Side-chain changes in a minibinder against an OmpR/PhoB-type domain

The starting design was a 77-residue helical minibinder that could not be placed on its target with any certainty. The target was an OmpR/PhoB-type domain-containing protein from Sphingomonadales, possibly a single domain of it. All structures and binding effects were computed rather than measured, and they may be mistaken.

Target sequence: MRAGPVTLDLFYRDGRLDGRWLGLHPREFGLLWRLAEARGMPITRRQLLRDVWRIEHPPETNSLAVHVSRLRAKLAVSACSWLVETHPQGGYRLAARPAAIPCEAQCA

Starting design: QNFKEVSKRVKRLLNSLVRSGKISSEAAKELFEIFEKKRERMAGISAEKIERNIKDLVEEYSPEELKEIIKLIKAEQ

In silico complex, binder last:
Amino acid sequence: MRAGPVTLDLFYRDGRLDGRWLGLHPREFGLLWRLAEARGMPITRRQLLRDVWRIEHPPETNSLAVHVSRLRAKLAVSACSWLVETHPQGGYRLAARPAAIPCEAQCA
Amino acid sequence: QNFKEVSKRVKRLLNSLVRSGKISSEAAKELFEIFEKKRERMAGISAEKIERNIKDLVEEYSPEELKEIIKLIKAEQ
């Protein structure tokens, strides 16, 4: 499956970007996979916790936001942190493309 | 690049999972076939990560869910 420029591999549970493995944690992989399945539709925080964590209560030490931050950091090595977009009402979506030129051109 | 060494570890793990009743011998065979077909992508992935991923799949998913995951992996082809 593809998540924009990332190729996701279910067997290795990792993403490949720019000819290298991202080194995704299983939860980071699951997050990116779930967002890619939605094809850019926003997924709520509750739905992500249910679908990716498969739990009725989240672990105290690792929140959804922490895993999103770590996933974005790994994508940032290839300037692709834009791929995981925060939804204003809580939740996330897979962005279709980066904002036009990263803020340098001041998006209209 | 030690595909032969990694293959021995993966096969040993899969056999252990079958003997403990955690997966069927059919699922183990399919998972090993997937591993073999993906050997060119093994670079940059440790044997420990491959073993952990297999254990996680078996522990986190029911036998029927695991069958669906195997189908999805094969379809990625």
């Amino acid at each position: 499956m593809r998540a924009g420029p990332v190729t996701l591999d279910l067997f290795y549970r990792d993403g490949r970007l720019d000819g290298r493995w991202l080194g995704l944690h299983p939860r980071e992989f699951g997050l990116l996979w779930r967002l890619a399945e939605a094809r850019g539709m926003p997924i709520t925080r509750r739905q992500l916790l249910r679908d990716v964590w498969r739990i009725e209560h989240p672990p105290e030490t690792n929140s959804l936001a922490v895993h999103v931050s770590r996933l974005r950091a790994k994508l940032a090595v290839s300037a692709c942190s834009w791929l995981v977009e925060t939804h204003p009402q809580g939740g996330y979506r897979l962005a279709a493309r980066p904002a036009a030129i990263p803020c340098e051109a001041q998006c209209a | 690049q030690n595909f032969k060494e990694v293959s021995k570890r993966v096969k040993r793990l899969l056999n252990s999972l079958v003997r403990s009743g955690k997966i069927s011998s059919e699922a183990a065979k399919e998972l090993f076939e997937i591993f073999e077909k993906k050997r060119e992508r093994m670079a940059g992935i440790s044997a420990e990560k491959i073993e952990r991923n297999i254990k996680d799949l078996v522990e986190e998913y029911s036998p029927e869910e695991l069958k669906e995951i195997i189908k999805l992996i094969k379809a990625e082809q």

Each step changed the binder and compared the result with the current lead, initially the starting design. Residues belong to the binder unless marked as the target's.

Step 1. Variant F35W + E60D behaved in the model as a binder equivalent to the starting design. Neither a larger ring on helix 2 nor a shorter acid on helix 3 produced a reliable placement, so there were no contacts to interpret. The changes were dropped.

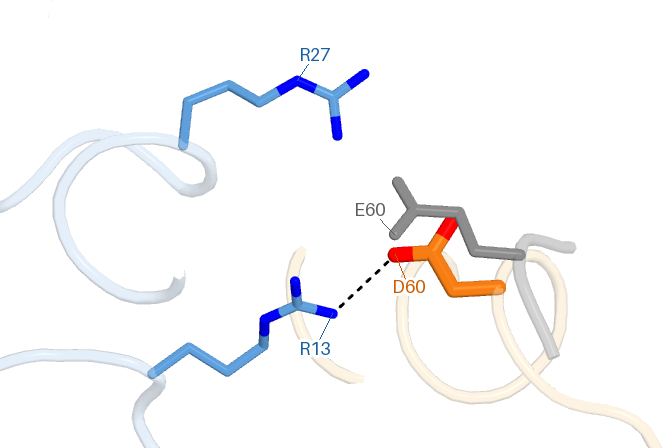
E60D is shown with target R13 and R27, with the old side chain gray, the new one orange and target residues blue. Each close-up shows one of several predicted models, with close polar atoms joined by dashes; only those that persist from model to model count as bonds in the text.

Step 2. The interaction made by the L31I + F35L variant was predicted to gain strength over the starting design. The binder now took up a defined position, with L35 against target F11 and I31 grazing the same ring, both from helix 2. Leucine may have fitted beside F11 more easily than phenylalanine or tryptophan, although its effect was not isolated. This variant became the current lead.

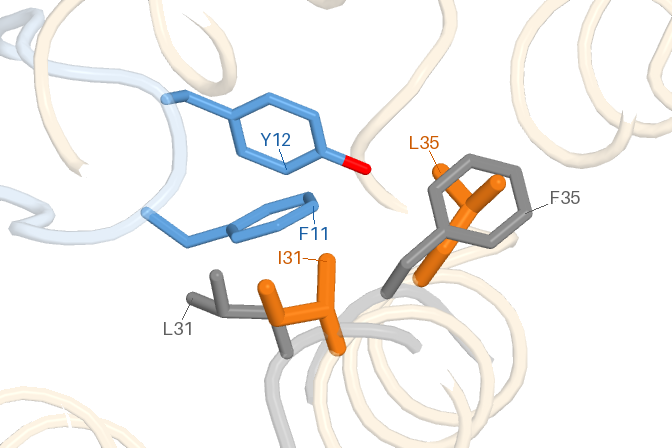
F35L and L31I are shown with target F11 and Y12.

Step 3. R41Q + L72F likely left complex formation unaffected. On helix 2, Q41 gave up the arginine's contact with like-charged target R16 but kept the main-chain hydrogen bond to target W21. On helix 4, F72 rested against target L10 and W33, where leucine had only brushed L10, while E76 lost its hydrogen bond to the L10 backbone. Gains and losses may have cancelled, and the lead was kept.

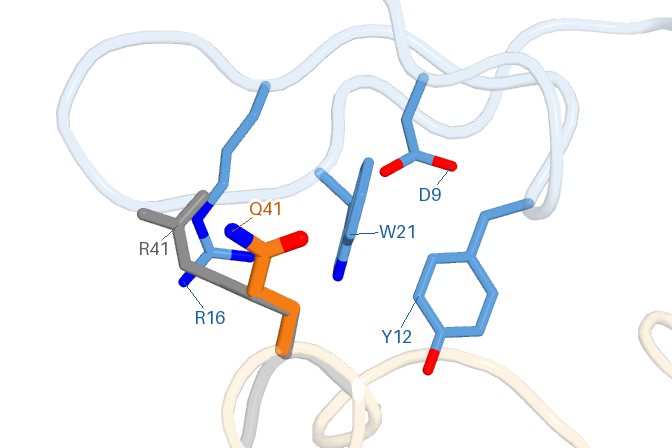
R41Q is shown with target D9, Y12, R16 and W21.

Step 4. Modeling suggested that, upon L35H + A43F, the binder lost affinity for the target. H35 still met target F11, and loop residue 43 still bonded to target W21 through its main chain, so the contacts did not explain the loss. A more polar histidine may have suited F11 less well than leucine. Neither change was kept.

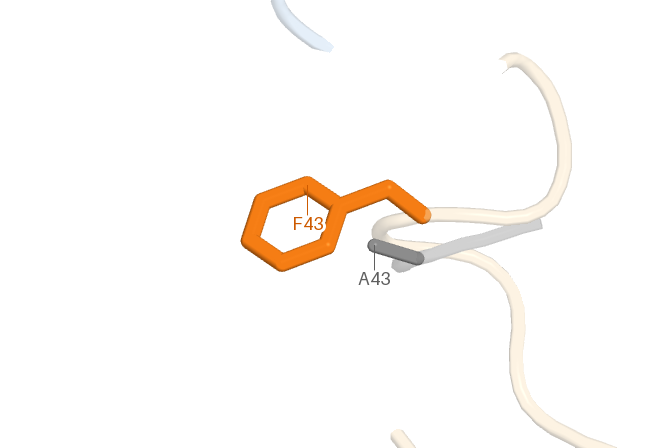
A43F is shown with no target residue near enough to be drawn.

Step 5. The K38I + E76I variant's affinity was estimated to be far lower than that of the current lead, and its placement became uncertain. K38, on helix 2, had formed a salt bridge with target D9, lain against target F11 and Y12, and bonded to Y12 through its main chain. E76, on helix 4, had hydrogen-bonded to the backbone of target L10. Isoleucine could supply neither side chain's polar interaction, a plausible cause of the loss. The variant was discarded.

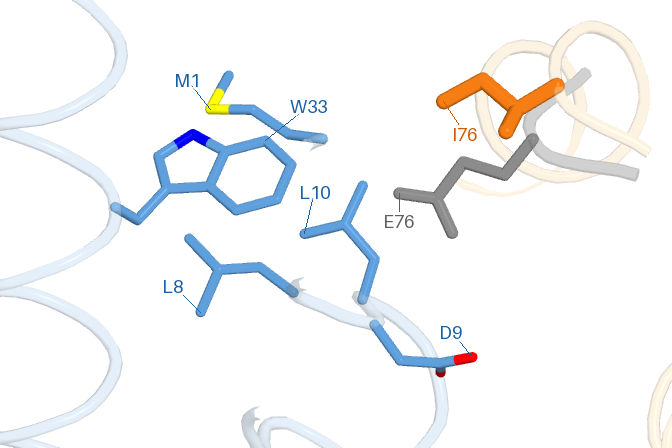
E76I is shown with target M1, L8, D9, L10 and W33, with the variant overlaid on the earlier design's pose.

Step 6. Variant A43E + I69E + L72R + E76Q behaved as an improved binder in the prediction. Q76 removed a negative charge from beside target D9, lay against D9 and target L10, and hydrogen-bonded to the backbone of target L8 as well as L10. An amide can both donate and accept hydrogen bonds, which probably suited this stretch of backbone. R72 made fuller contact with L10, E69 newly grazed it, and E43 kept the main-chain bond to target W21. D56 lost a salt bridge with target R13. No single change could be credited, and all four entered the lead.

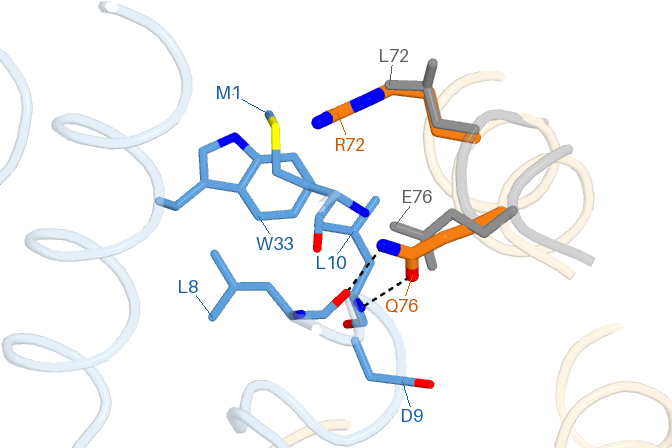
E76Q and L72R are shown with target M1, L8, D9, L10 and W33.

Step 7. The interaction made by the K38Y + L57I + E69M variant was predicted to lose much strength against the current lead. Y38 offered target D9 a hydrogen bond in place of the salt bridge, and the main-chain bond to target Y12 disappeared. The binder shifted, bringing I57 on helix 3 against target L10 and R13, and M69 against target W33, while R41 lost target R16 and W21. The new contacts apparently did not make up for the old, and the lead stood.

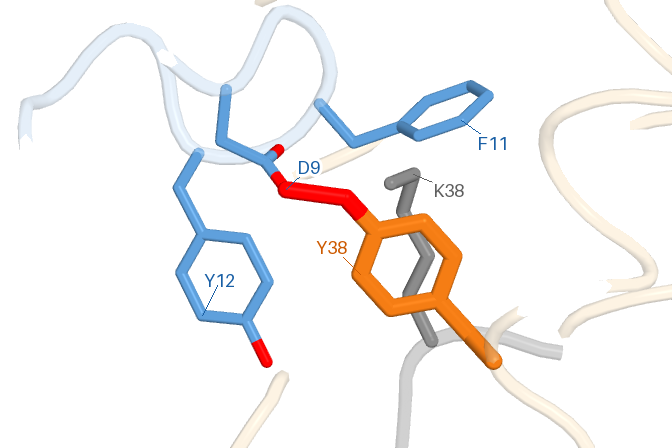
K38Y is shown with target D9, F11 and Y12.

Step 8. L35I + L57Q likely disfavored complex formation. I35 still lay against target F11, and Q57 only skimmed target L10 and R13, but Q76 no longer rested on L10. Isoleucine branches closer to the backbone than leucine and may have fitted less well, though the contacts gave little explanation. Both changes were dropped.

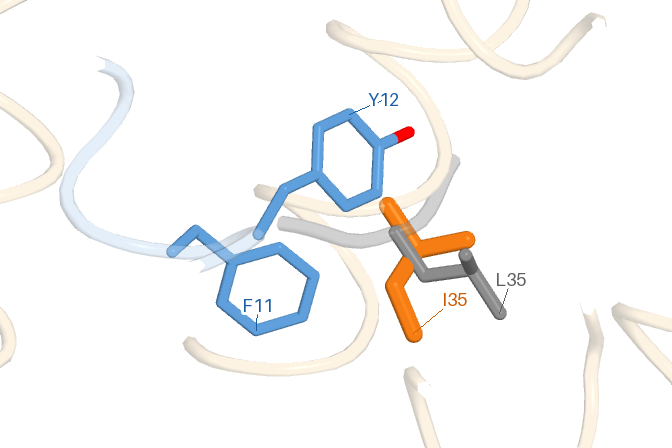
L35I is shown with target F11 and Y12.

Step 9. Modeling suggested that, upon I34L + R41T + E60Q + E69W, the binder retained its affinity. L34, on helix 2, kept contact with target F11, and T41 left target R16 but kept the main-chain bond to target W21. W69 settled against target L10 and F11. Q60 lost the salt bridge with target R13, which D56 took over, and R72 left L10 to pair with target E37. N53 lost its bond to the F11 backbone. These exchanges apparently balanced, and the lead was unchanged.

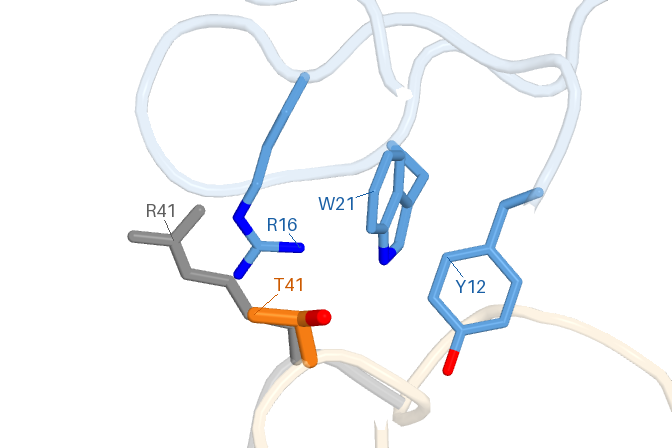
R41T is shown with target Y12, R16 and W21.

Step 10. The L35V + K38W + R72F variant's affinity was estimated to be far below that of the current lead, and no dependable placement remained. Valine shortened a side chain facing target F11, and tryptophan replaced the charged partner of target D9 with a bulky ring. F72, facing target L10 in step 3, had been tolerated there, so the helix 2 changes were the likelier causes. None was retained.

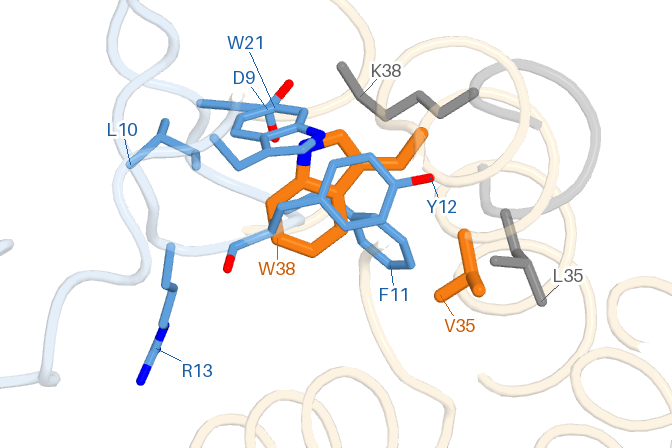
K38W and L35V are shown with target D9, L10, F11, Y12, R13 and W21, with the variant overlaid on the earlier design's pose.

Step 11. Variant N53H + Q76A behaved in the model as a severely compromised binder, without a settled position. N53, on helix 3, had hydrogen-bonded to the backbone of target F11 and Y12 and lain against target R13, while Q76 had bonded to the backbone of target L8 and L10. Alanine has no side-chain group for such bonds, and histidine presents its polar atoms differently. Either loss could have been responsible, and both amides stayed in the lead.

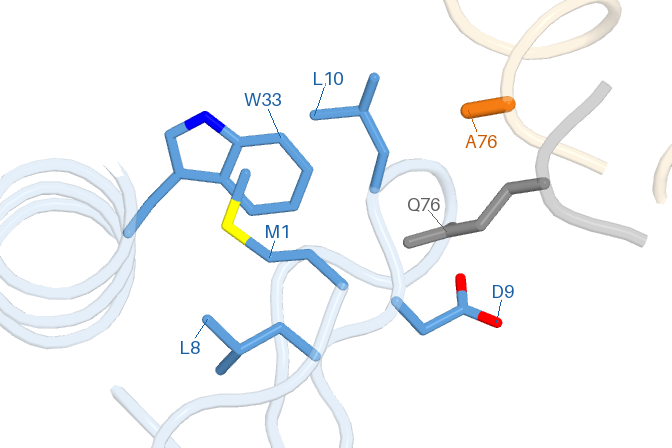
Q76A is shown with target M1, L8, D9, L10 and W33.

Step 12. The interaction made by the S7A + I34S + R41E + L57M variant was predicted to keep the strength of the current lead. Position 7, on helix 1, stayed clear of the target, M57 lost a faint contact with target R13, and the small S34 still reached target F11. E41 kept the main-chain bond to target W21, trading a like charge near target R16 for one near target D9. The N53 bond to F11, the E60 salt bridge with R13 and the R72 contact with target L10 lapsed without evident cost. The changes were not adopted.

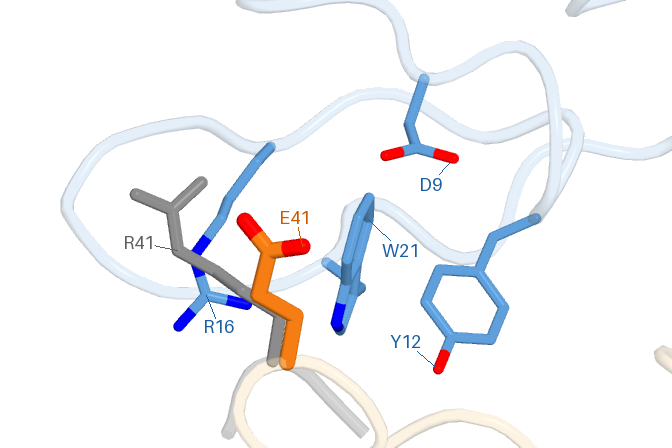
R41E is shown with target D9, Y12, R16 and W21.

Step 13. I45V + D56F + R72Y likely left complex formation unaffected. In the loop, the shorter V45 kept target Y12 and W21 but no longer reached target D14. F56, on helix 3, moved from the edge of target R13 to target P26 and R27, and Y72 added target W33 and a hydrogen bond to target E37. E60 switched its salt bridge from R13 to R27, and N53 lost its bond to target F11. The added peripheral contacts brought no net benefit, and the lead stood.

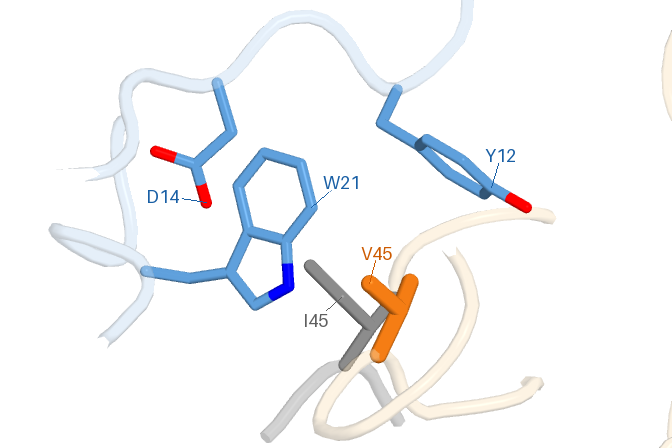
I45V is shown with target Y12, D14 and W21.

Step 14. Modeling suggested that, upon K38R + I50Y + E60T, the binder lost much of its affinity, and its position became unresolved. R38 preserved the charge that had paired with target D9. Tyrosine may have crowded the place where I50, on helix 3, had met target Y12. T60 could not form the salt bridge with target R13, although losing it had been tolerated in steps 9, 12 and 13. The variant was discarded.

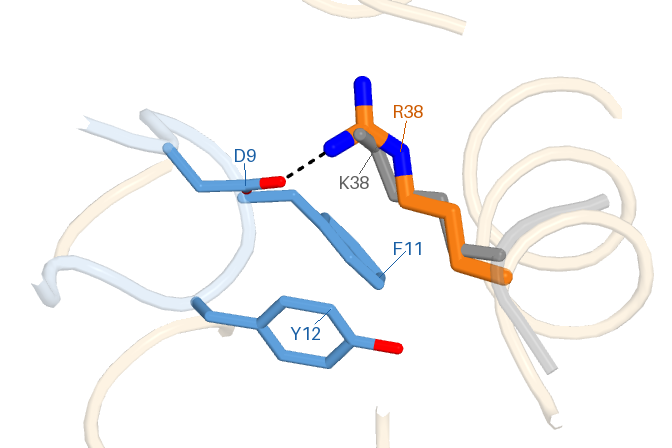
K38R is shown with target D9, F11 and Y12.

Step 15. The R41E + N53R + E69Y variant's affinity was estimated to be lower than that of the current lead. R53 bonded to the backbone of target L10 and F11 instead of F11 and Y12, and brought a positive charge beside target R13. E41 again sat near target D9, while Y69 gained closer contact and a backbone bond with L10. Meanwhile L35 lost F11, K38 lost its main-chain bond to Y12, and K49 no longer lay against target D14. Since R41E had been tolerated in step 12, the long, charged R53 was a plausible cause. Nothing was carried forward.

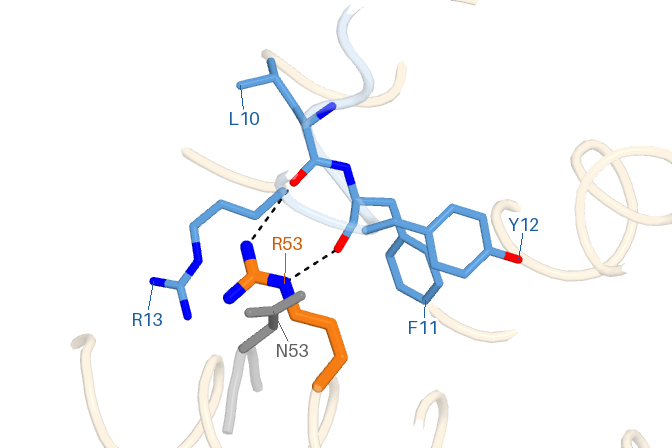
N53R is shown with target L10, F11, Y12 and R13.

Step 16. Variant S7A + I31L + L57M behaved as an improved binder in the prediction. A7 made no steady contact, the restored L31 grazed target F11, and M57 grazed target R13, all as their predecessors had. The difference lay at I50, which now also rested against F11. The helices may have seated better around that ring, but the changed residues' own contacts did not explain the gain. This variant became the current lead.

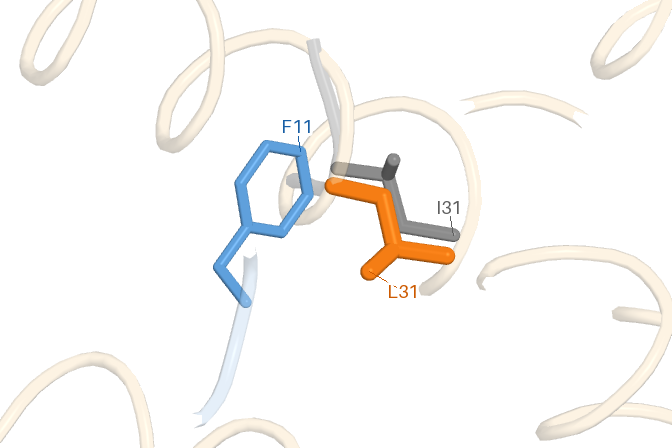
I31L is shown with target F11.

Step 17. The interaction made by the I34L + E69D + R72I variant was predicted to lose strength against the current lead. L34 kept target F11, D69 met target L10 and formed a salt bridge with target R13, and I72 added target W33. Y61 and E65 reached target R54. However, I50 and N53 lost their contacts with F11, and E60 lost its salt bridge with R13. The grip around F11 may have mattered more than the outlying gains, and the changes were dropped.

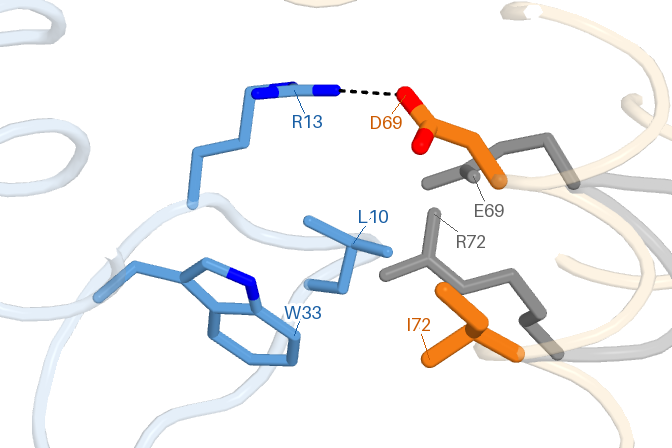
R72I and E69D are shown with target L10, R13 and W33.

Step 18. I34Q + K38R + K49D + N53D likely disfavored complex formation strongly, leaving no reliable placement. K49, on helix 3, had formed a salt bridge with target D14 and bonded to the backbone of target L24, so aspartate probably turned attraction into repulsion. D53 lacked asparagine's hydrogen-bond donor, Q34 put a polar group where isoleucine had met target F11, and R38 conserved the charge facing target D9. The effects could not be separated, and the lead was kept.

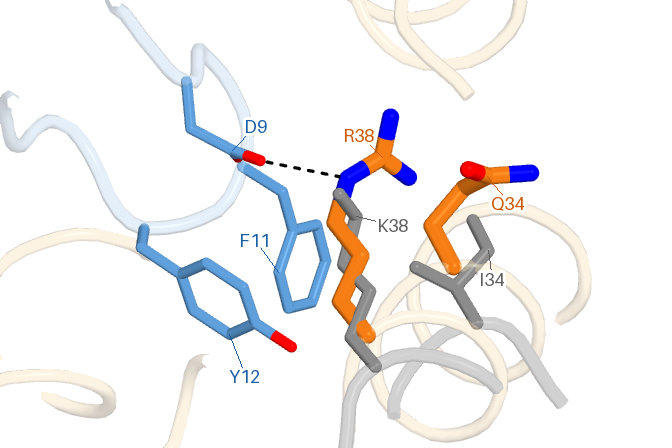
K38R and I34Q are shown with target D9, F11 and Y12.

Step 19. Modeling suggested that, upon I34A + K38R + M42R, the binder gained affinity. R38 reproduced the lysine's contacts with target D9, F11 and Y12, including the salt bridge, so the losses in steps 14 and 18 probably arose from the accompanying changes. A34 still met F11, and L31 now lay fully against it, perhaps because alanine left more room. R42, on helix 2, rested on Y12, which methionine had only brushed, and R41 left target R16. The gain belonged to the three changes together, and all were kept.

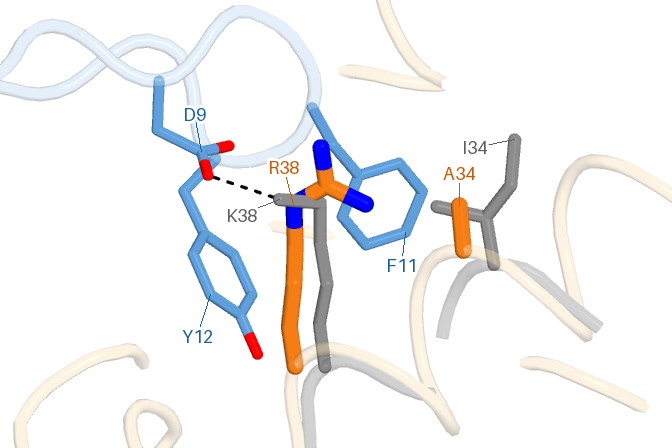
K38R and I34A are shown with target D9, F11 and Y12.

The step 19 variant was the best design overall. It was predicted to bind far better than the starting design, with a confidently modeled interface, and carried S7A + I34A + F35L + K38R + M42R + A43E + L57M + I69E + L72R + E76Q.

Final design: QNFKEVAKRVKRLLNSLVRSGKISSEAAKELFEALEKRRERREGISAEKIERNIKDMVEEYSPEELKEEIKRIKAQQ

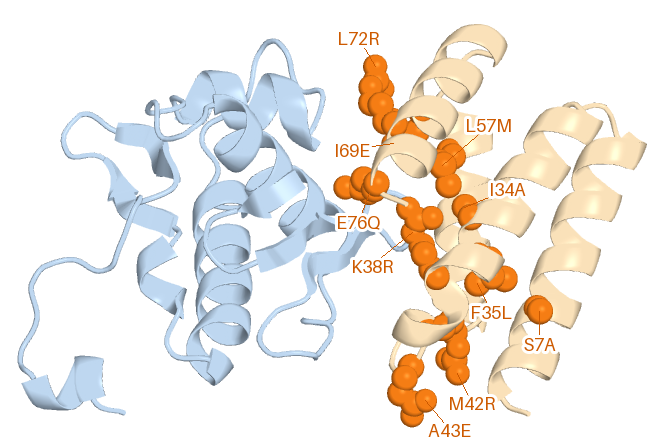
The whole final complex is shown with the target pale blue, the binder pale orange and the side chains that differ from the start as orange spheres.

The predictions favored a binder that enclosed the target's L10, F11 and Y12 loop with mostly nonpolar side chains. L31, A34, L35, I50 and I73 surrounded F11, with I73 also meeting L10, while I45, I50 and the long R42 covered Y12. Leucine was the preferred residue at 35, and a small residue sufficed at 34.

Around this core, the predictions favored lysine or arginine at 38 for target D9, lysine at 49 for target D14, and neutral amides at 53 and 76 for the target's backbone. R41 and E60 added salt bridges with target D9 and R13 but appeared replaceable, and positions 41 and 43 held target W21 through the main chain. Because changes always came in groups, the cautions remain inferences. The modeled results argued against uncharged residues at 38, an acid at 49, a bulky ring at 50, and replacing N53 or Q76. Extra contacts with outlying target residues such as W33 and R54 brought no predicted gain.